Interviewer: The target is limonene-1,2-epoxide hydrolase from Mycobacteriaceae: MTDDAPDPPLPIATDHTAIVQKFLFAMAEQDFDTIESLAAPDLVWQNVGLPTLRGRSRIMKLLRRGEGKFGFLVKFHRIAADERSREERSGTDERSREGQTGTGSTVLTERTDALIFGPLRLQFWVCGTFEINDAGQITLWRDYFDFFDAMVKAPLRAVAGLAVPSLRPTF

The starting binder is a nanobody, numbered sequentially along its chain: EVQLVESGGGLVQPGRSLTLSCAASGSDISRLSMGWYRQAPGKQRELVAAILNENIVYADSVKGRFTISRDNAKNSIYLQMNSLRPEDTALYYCARLRLSRGTVDYWGQGTQVTVSS

Backbone model:
């Protein structure tokens, strides 16, 4: 028996949620070629409350500049795709969803993200909205997080974890 | 040169427990995706349990009986196997996963688990 056999399937979702999981896992792995391939040319990146970034080229330049400067980890608590957008495009029997006749799908996430700066683990809650076009590329990456949680609580918890290891944040 | 070394396999009776260890060298696994796979004689290698970044998944056949964990200080992952059954008999492999590409980057050599009376 040779080692040429295909690797067993990884346990990742098989629908549009898989695109979002792959995108964020690629962020964690710093696989920028995969990130770029999953991003539409007109990608919009929003961190709500901060200025909007537009355009795949500009966003990828920023992401690559961050390479090696910190770690990123993600735990998905919930992830869901808008099933009506996909199913409704195949038929005409759902009149009540007229406002949802766009050409793509929406994926919603509830996550805990962690940024790792050396020994510091900055961990905070994130909800995110992703829009995916018919080519399977992300056109919108919008994250919502509470500034007090991310800018005050998470840093304090990270520092406390250095002094008292039992207080180190975990997922 | 990443190396994954499994240990803890052996012969155990049905209903008993066993803990497998996988020590990694050449790479810090604290932020990586890792998994346990197994291959029974005449069967294809299958996923048992994985830590996908920080997300834990189990095969249906082991859910509730097996627990995967990671100890970052020892750069190791573990598989706690409880309520073992004869059908759990297999060669167990540790793997480092590349989720962005859907591939396995590195395999361990494997450790044999045999469950029989």
């Amino acid at each position: 028996m040779t080692d040429d056999a295909p690797d067993p399937p990884l346990p990742i979702a098989t629908d549009h949620t898989a695109i979002v999981q792959k995108f964020l896992f690629a962020m964690a792995e710093q696989d920028f070629d995969t990130i770029e391939s999953l991003a539409a040319p007109d990608l919009v990146w929003q961190n709500v409350g901060l200025p909007t970034l537009r355009g795949r080229s500009r966003i990828m330049k920023l992401l690559r500049r961050g390479e090696g400067k910190f770690g990123f980890l993600v735990k998905f608590h919930r992830i869901a795709a808008d099933e009506r957008s996909r199913e409704e495009r195949s038929g005409t029997d759902e009149r009540s969803r007229e406002g949802q006749t766009g050409t793509g799908s929406t994926v919603l996430t509830e996550r805990t993200d962690a940024l790792i700066f050396g020994p510091l683990r900055l961990q905070f809650w994130v909800c995110g909205t992703f829009e995916i076009n018919d080519a399977g590329q992300i056109t919108l990456w919008r994250d919502y997080f509470d500034f007090f949680d991310a800018m005050v609580k998470a840093p304090l918890r990270a520092v406390a974890g250095l002094a008292v290891p039992s207080l180190r944040p975990t997922f | 040169e990443v190396q994954l070394v499994e240990s803890g396999g052996g012969l155990v009776q049905p209903g008993r427990s066993l803990t497998l260890s996988c020590a990694a060298s050449g790479s810090d696994i604290s932020r990586l995706s890792m998994g346990w796979y197994r291959q029974a004689p005449g069967k294809q290698r299958e996923l048992v349990a994985a830590i996908l970044n920080e997300n834990i998944v189990y095969a249906d056949s082991v859910k509730g009986r097996f627990t995967i964990s990671r100890d970052n200080a020892k750069n190791s992952i573990y598989l706690q196997m409880n309520s073992l059954r004869p059908e759990d008999t297999a060669l167990y492999y540790c793997a480092r996963l590349r989720l962005s590409r859907g591939t396995v980057d590195y395999w361990g050599q494997g450790t044999q688990v045999t469950v029989s009376s």

Designer: All structures and outcomes here are computed predictions, not experimental measurements.

Interviewer: What happens with Ser100Tyr and Gly102Val, both in the binder's CDR3?

Designer: The pair ranks far worse than the starting design, which remains our baseline. Ser100 nestles against the target's Ala26, Asp31 and Thr34 and hydrogen bonds to Glu29 and Asp31, while Gly102 only grazes target Leu10. The mutant has no reliable predicted placement. Larger side chains may crowd the loop, but neither mutation is tested separately.

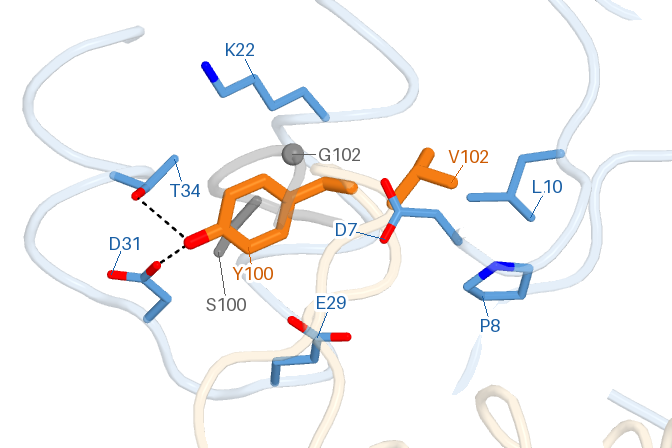
Ser100Tyr and Gly102Val near target Leu10, Glu29 and Asp31, with old side chains gray, new ones orange and target residues blue. In every panel, a dashed line is a polar contact in that particular model; the discussion ignores those that don't recur across predictions.

Interviewer: And Arg98Met, in the same loop?

Designer: It ranks about the same, so Arg98 stays. Arginine brushes the target's Leu10 and Glu29, whereas methionine rests against Glu29 and Asp31. Binder Leu99 meanwhile loses contact with target Ile12, perhaps cancelling any gain.

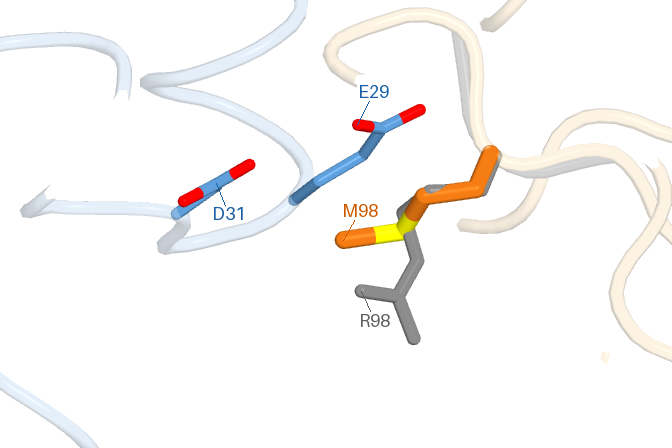
Arg98Met beside target Glu29 and Asp31.

Interviewer: What about Arg101Asn, also in CDR3?

Designer: That ranks worse. Arginine forms a salt bridge with target Asp31, and the shorter, neutral asparagine finds no lasting partner. This suggests that positive charge is useful here.

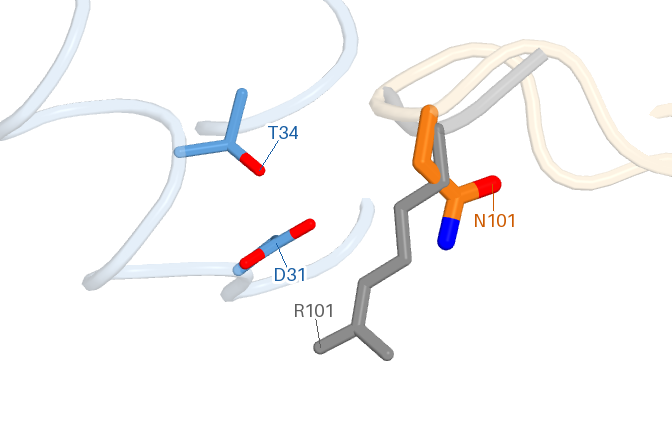
Arg101Asn with target Asp31 and Thr34.

Interviewer: How does Asn53Glu fare, over in CDR2?

Designer: Worse than the baseline. Both side chains lie against the target's Phe25 and Leu73, but glutamate loses the hydrogen bond to the Val74 backbone and brings negative charge near Glu29. Binder Asn55 also loses its bond to target Phe76. These costs apparently outweigh new contacts, including a salt bridge from binder Glu54 to target Arg121.

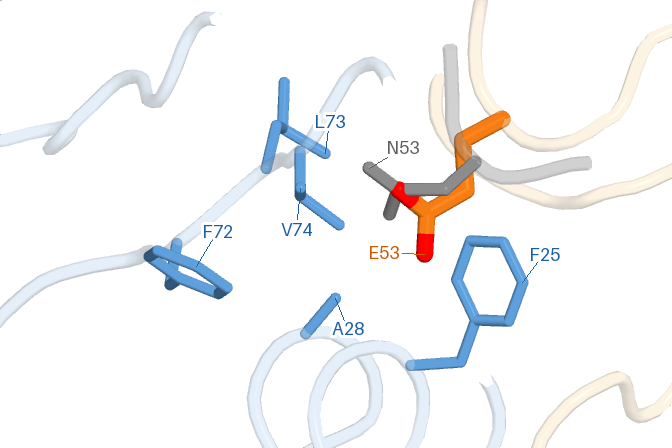
Asn53Glu with target Phe25, Leu73 and Val74.

Interviewer: Suppose Glu54Leu in CDR2 comes with Leu97Glu in CDR3.

Designer: That step ranks far worse. Glu54 lies against the target's Leu73, Lys75 and Phe171, while leucine only skims Arg121. At binder position 97, hydrophobic contact with target Leu10 gives way to a glancing contact with Glu29. The nanobody shifts, and its framework residues Tyr37 and Arg45 leave target Pro8. Either mutation could be responsible.

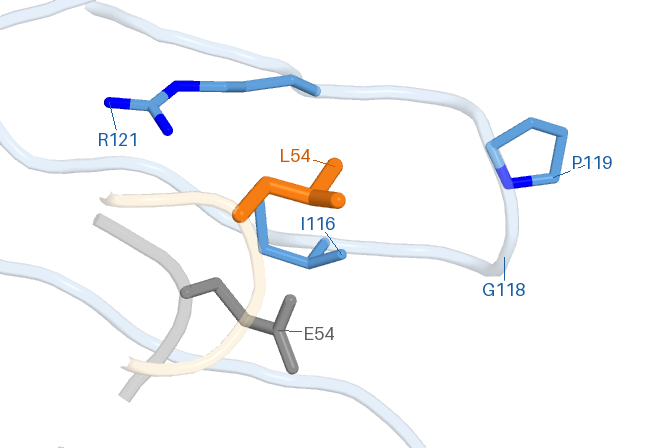
Glu54Leu near target Ile116 and Arg121, with the old binder laid onto the new pose.

Interviewer: What do Leu52Thr in CDR2 and Leu99Lys in CDR3 do?

Designer: Together they rank far worse, with no dependable model of the complex. In the baseline, Leu52 covers target Pro11, and Leu99 meets target Ile12 and Phe25 while its backbone hydrogen bonds to Glu29. Polar or charged replacements probably suit those nonpolar surfaces poorly, though their effects can't be separated.

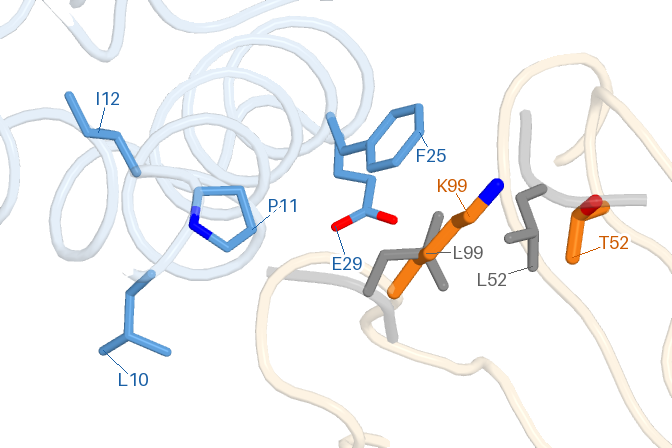
Leu52Thr and Leu99Lys with target Pro11, Ile12 and Phe25.

Interviewer: And Ser100Arg alone?

Designer: It ranks far worse, and the binder's placement becomes uncertain. Arginine might seem a natural partner for the target's Glu29 and Asp31, but serine already hydrogen bonds to both in what appears to be a tight space. Size likely matters more than charge here.

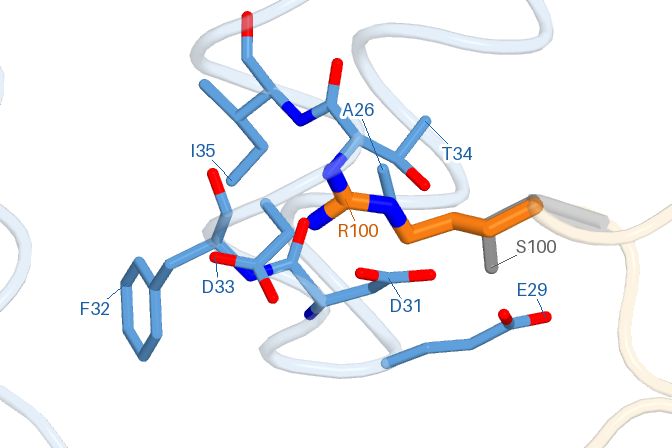
Ser100Arg near target Glu29, Asp31 and Thr34, with the variant laid onto the earlier design's pose.

Interviewer: What comes of Glu54Val in CDR2?

Designer: This ranks better and becomes the baseline. Valine keeps the same target neighbors, Leu73, Lys75 and Phe171, and a compact nonpolar group may suit their hydrocarbon surfaces better than a carboxylate. Elsewhere, binder Arg98 gains salt bridges to target Glu29 and Asp31, although binder Asn55 loses its bond to target Val74, and binder Arg31 now sits near the target's similarly charged Arg121.

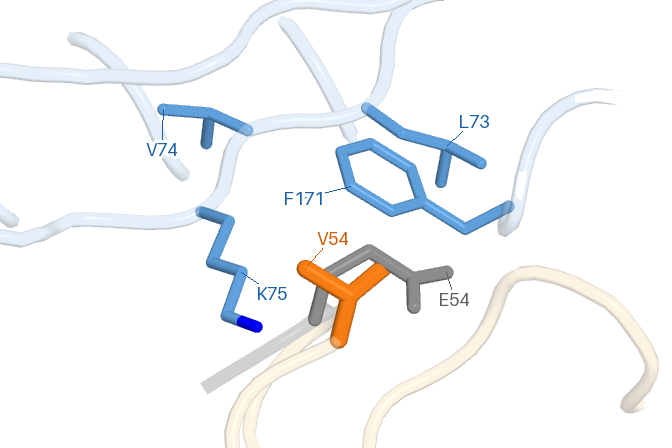
Glu54Val with target Leu73, Lys75 and Phe171.

Interviewer: How about Asn53Trp with Val57Tyr, in that same loop?

Designer: They rank far worse, and no convincing arrangement emerges. Asn53 normally fits against the target's Phe25 and Leu73 and bonds to the Val74 backbone, while Val57 touches target Pro11. One or both aromatic replacements may be too bulky.

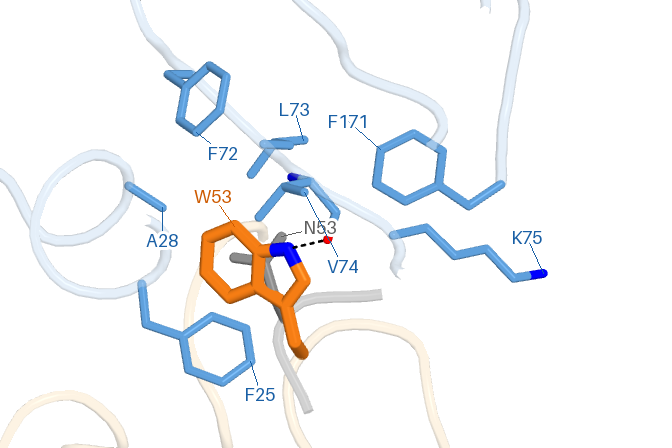
Asn53Trp with target Phe25, Leu73 and Val74.

Interviewer: Back in CDR3, what does Arg101Lys do?

Designer: It ranks better, so Lys101 joins Val54 in the baseline. Like the arginine it replaces, lysine forms a salt bridge with target Asp31 and a hydrogen bond with Thr34, so its own contacts don't explain the gain. The surroundings adjust: binder Asn55 regains its bond to target Val74 and binder Ser100 settles against target Asp31 again, while binder Arg98 loses both salt bridges.

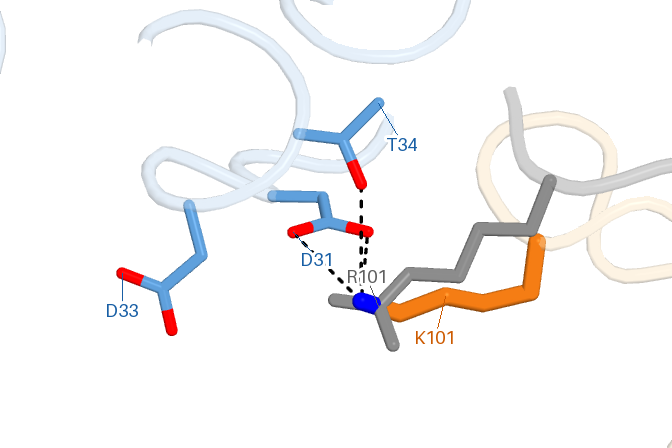
Arg101Lys with target Asp31, Asp33 and Thr34.

Interviewer: And Asn55Leu in CDR2?

Designer: That ranks far worse, leaving no trustworthy pose. Asn55 hydrogen bonds to the backbone of the target's Val74 and Phe76. Leucine is similar in size, but its side chain cannot make those bonds, which probably anchor the loop to this strand.

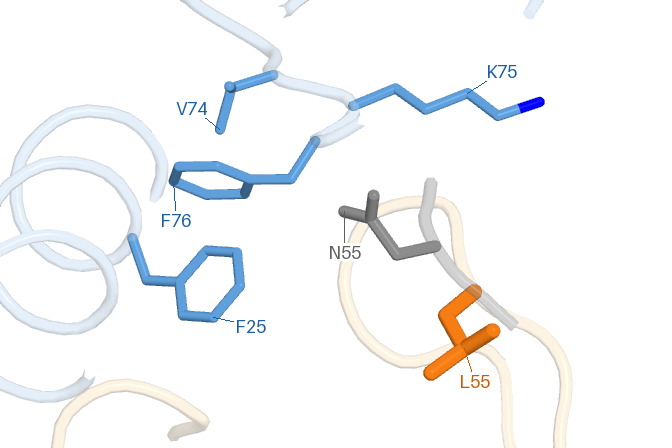
Asn55Leu with target Val74, Lys75 and Phe76.

Interviewer: What if Val54Glu restores the original residue there?

Designer: The reversal ranks worse, so valine stays. Contacts with the target's Leu73, Lys75 and Phe171 persist, and binder Arg31 is no longer close to target Arg121. Neither explains the drop, but a cost for partly burying glutamate's charge would fit the result in both directions.

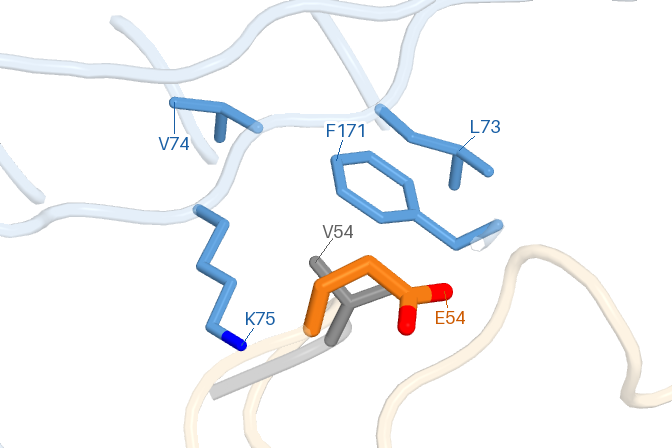
Val54Glu with target Leu73, Lys75 and Phe171.

Interviewer: What about Ser30Asp in CDR1 plus Gly102Asp in CDR3?

Designer: The combination ranks better, and both enter the baseline. Ser30 has no stable partner and Gly102 hardly reaches target Leu10, whereas Asp30 forms a salt bridge with target Arg121 and Asp102 with target Lys22. Binder Leu99 also picks up target Ile12. Pairing with these free positive charges plausibly helps, though neither mutation can be credited alone.

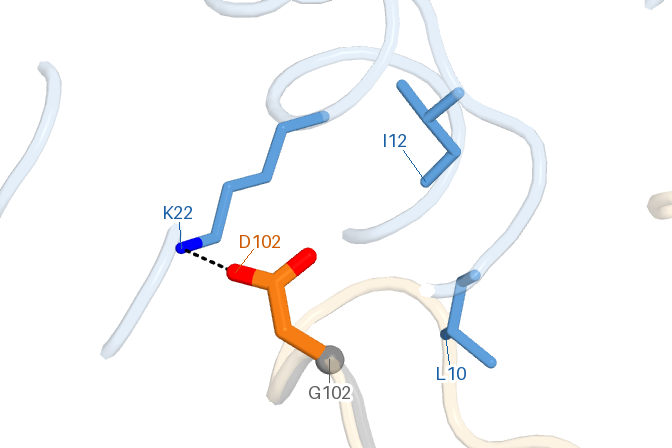
Gly102Asp with target Leu10, Ile12 and Lys22.

Interviewer: How does Asn55Phe compare, in CDR2?

Designer: It ranks far worse. Phenylalanine still touches the target's Lys75 but loses the backbone bonds to Val74 and Phe76, and binder Leu47 and Val57 come away from target Pro11. As with leucine, hydrophobic contact seems no substitute for asparagine's amide.

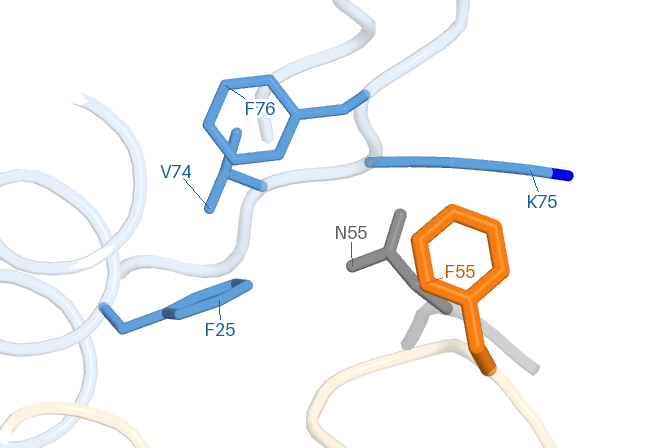
Asn55Phe with target Val74, Lys75 and Phe76.

Interviewer: And Arg98Lys with Ser100Thr, in CDR3?

Designer: This step ranks worse and is not kept. Lys98 turns a faint contact with target Glu29 into a salt bridge. Thr100 retains most of serine's contacts, but its backbone no longer bonds to Glu29, and binder Lys101 loses its bond to target Thr34. Threonine's extra methyl may nudge the loop, although Lys98 could also contribute.

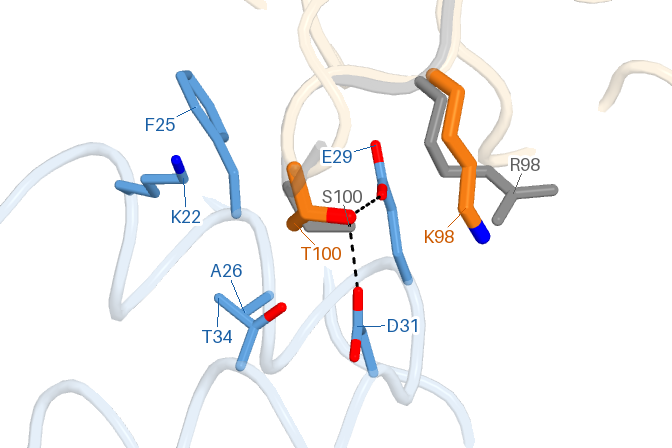
Arg98Lys and Ser100Thr with target Glu29, Asp31 and Thr34.

Interviewer: Which design ranks best overall?

Designer: The one carrying Ser30Asp, Glu54Val, Arg101Lys and Gly102Asp. It ranks far better than the start and has a confidently predicted interface: EVQLVESGGGLVQPGRSLTLSCAASGSDIDRLSMGWYRQAPGKQRELVAAILNVNIVYADSVKGRFTISRDNAKNSIYLQMNSLRPEDTALYYCARLRLSKDTVDYWGQGTQVTVSS

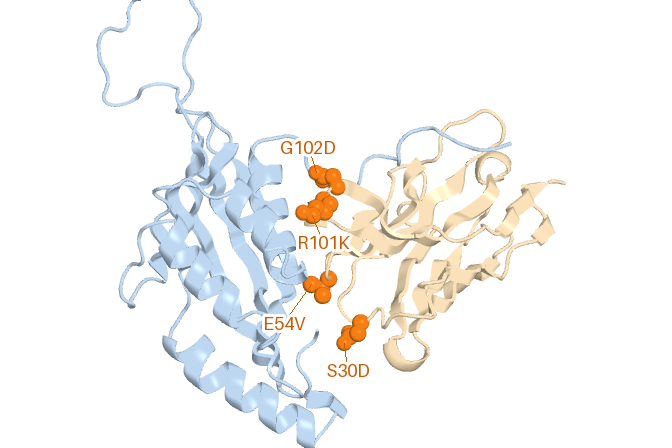
The whole final complex, with the target pale blue, the binder pale orange and side chains that differ from the start as orange spheres.

Interviewer: So what does this target want from a binder?

Designer: The predictions favor asparagines at binder positions 53 and 55, hydrogen bonding to the target's strand backbone at Val74 and Phe76, with a compact nonpolar valine between them. In CDR3, they favor a small serine at 100 and a positive charge at 101, preferably lysine, facing the target's acidic patch around Asp31. Aspartates at 30 and 102, tested only together, complement target Arg121 and Lys22.

The favored design also keeps its leucines at 52, 97 and 99, which join Val57 and the framework in covering the target's stretch from Pro8 to Ile12. The predictions argue against bulk at binder position 100, hydrophobic replacements at 55, glutamate at 53 or 54, and losing the charge at 101. Polar replacements for those leucines also look unfavorable, though that evidence comes only from paired mutations.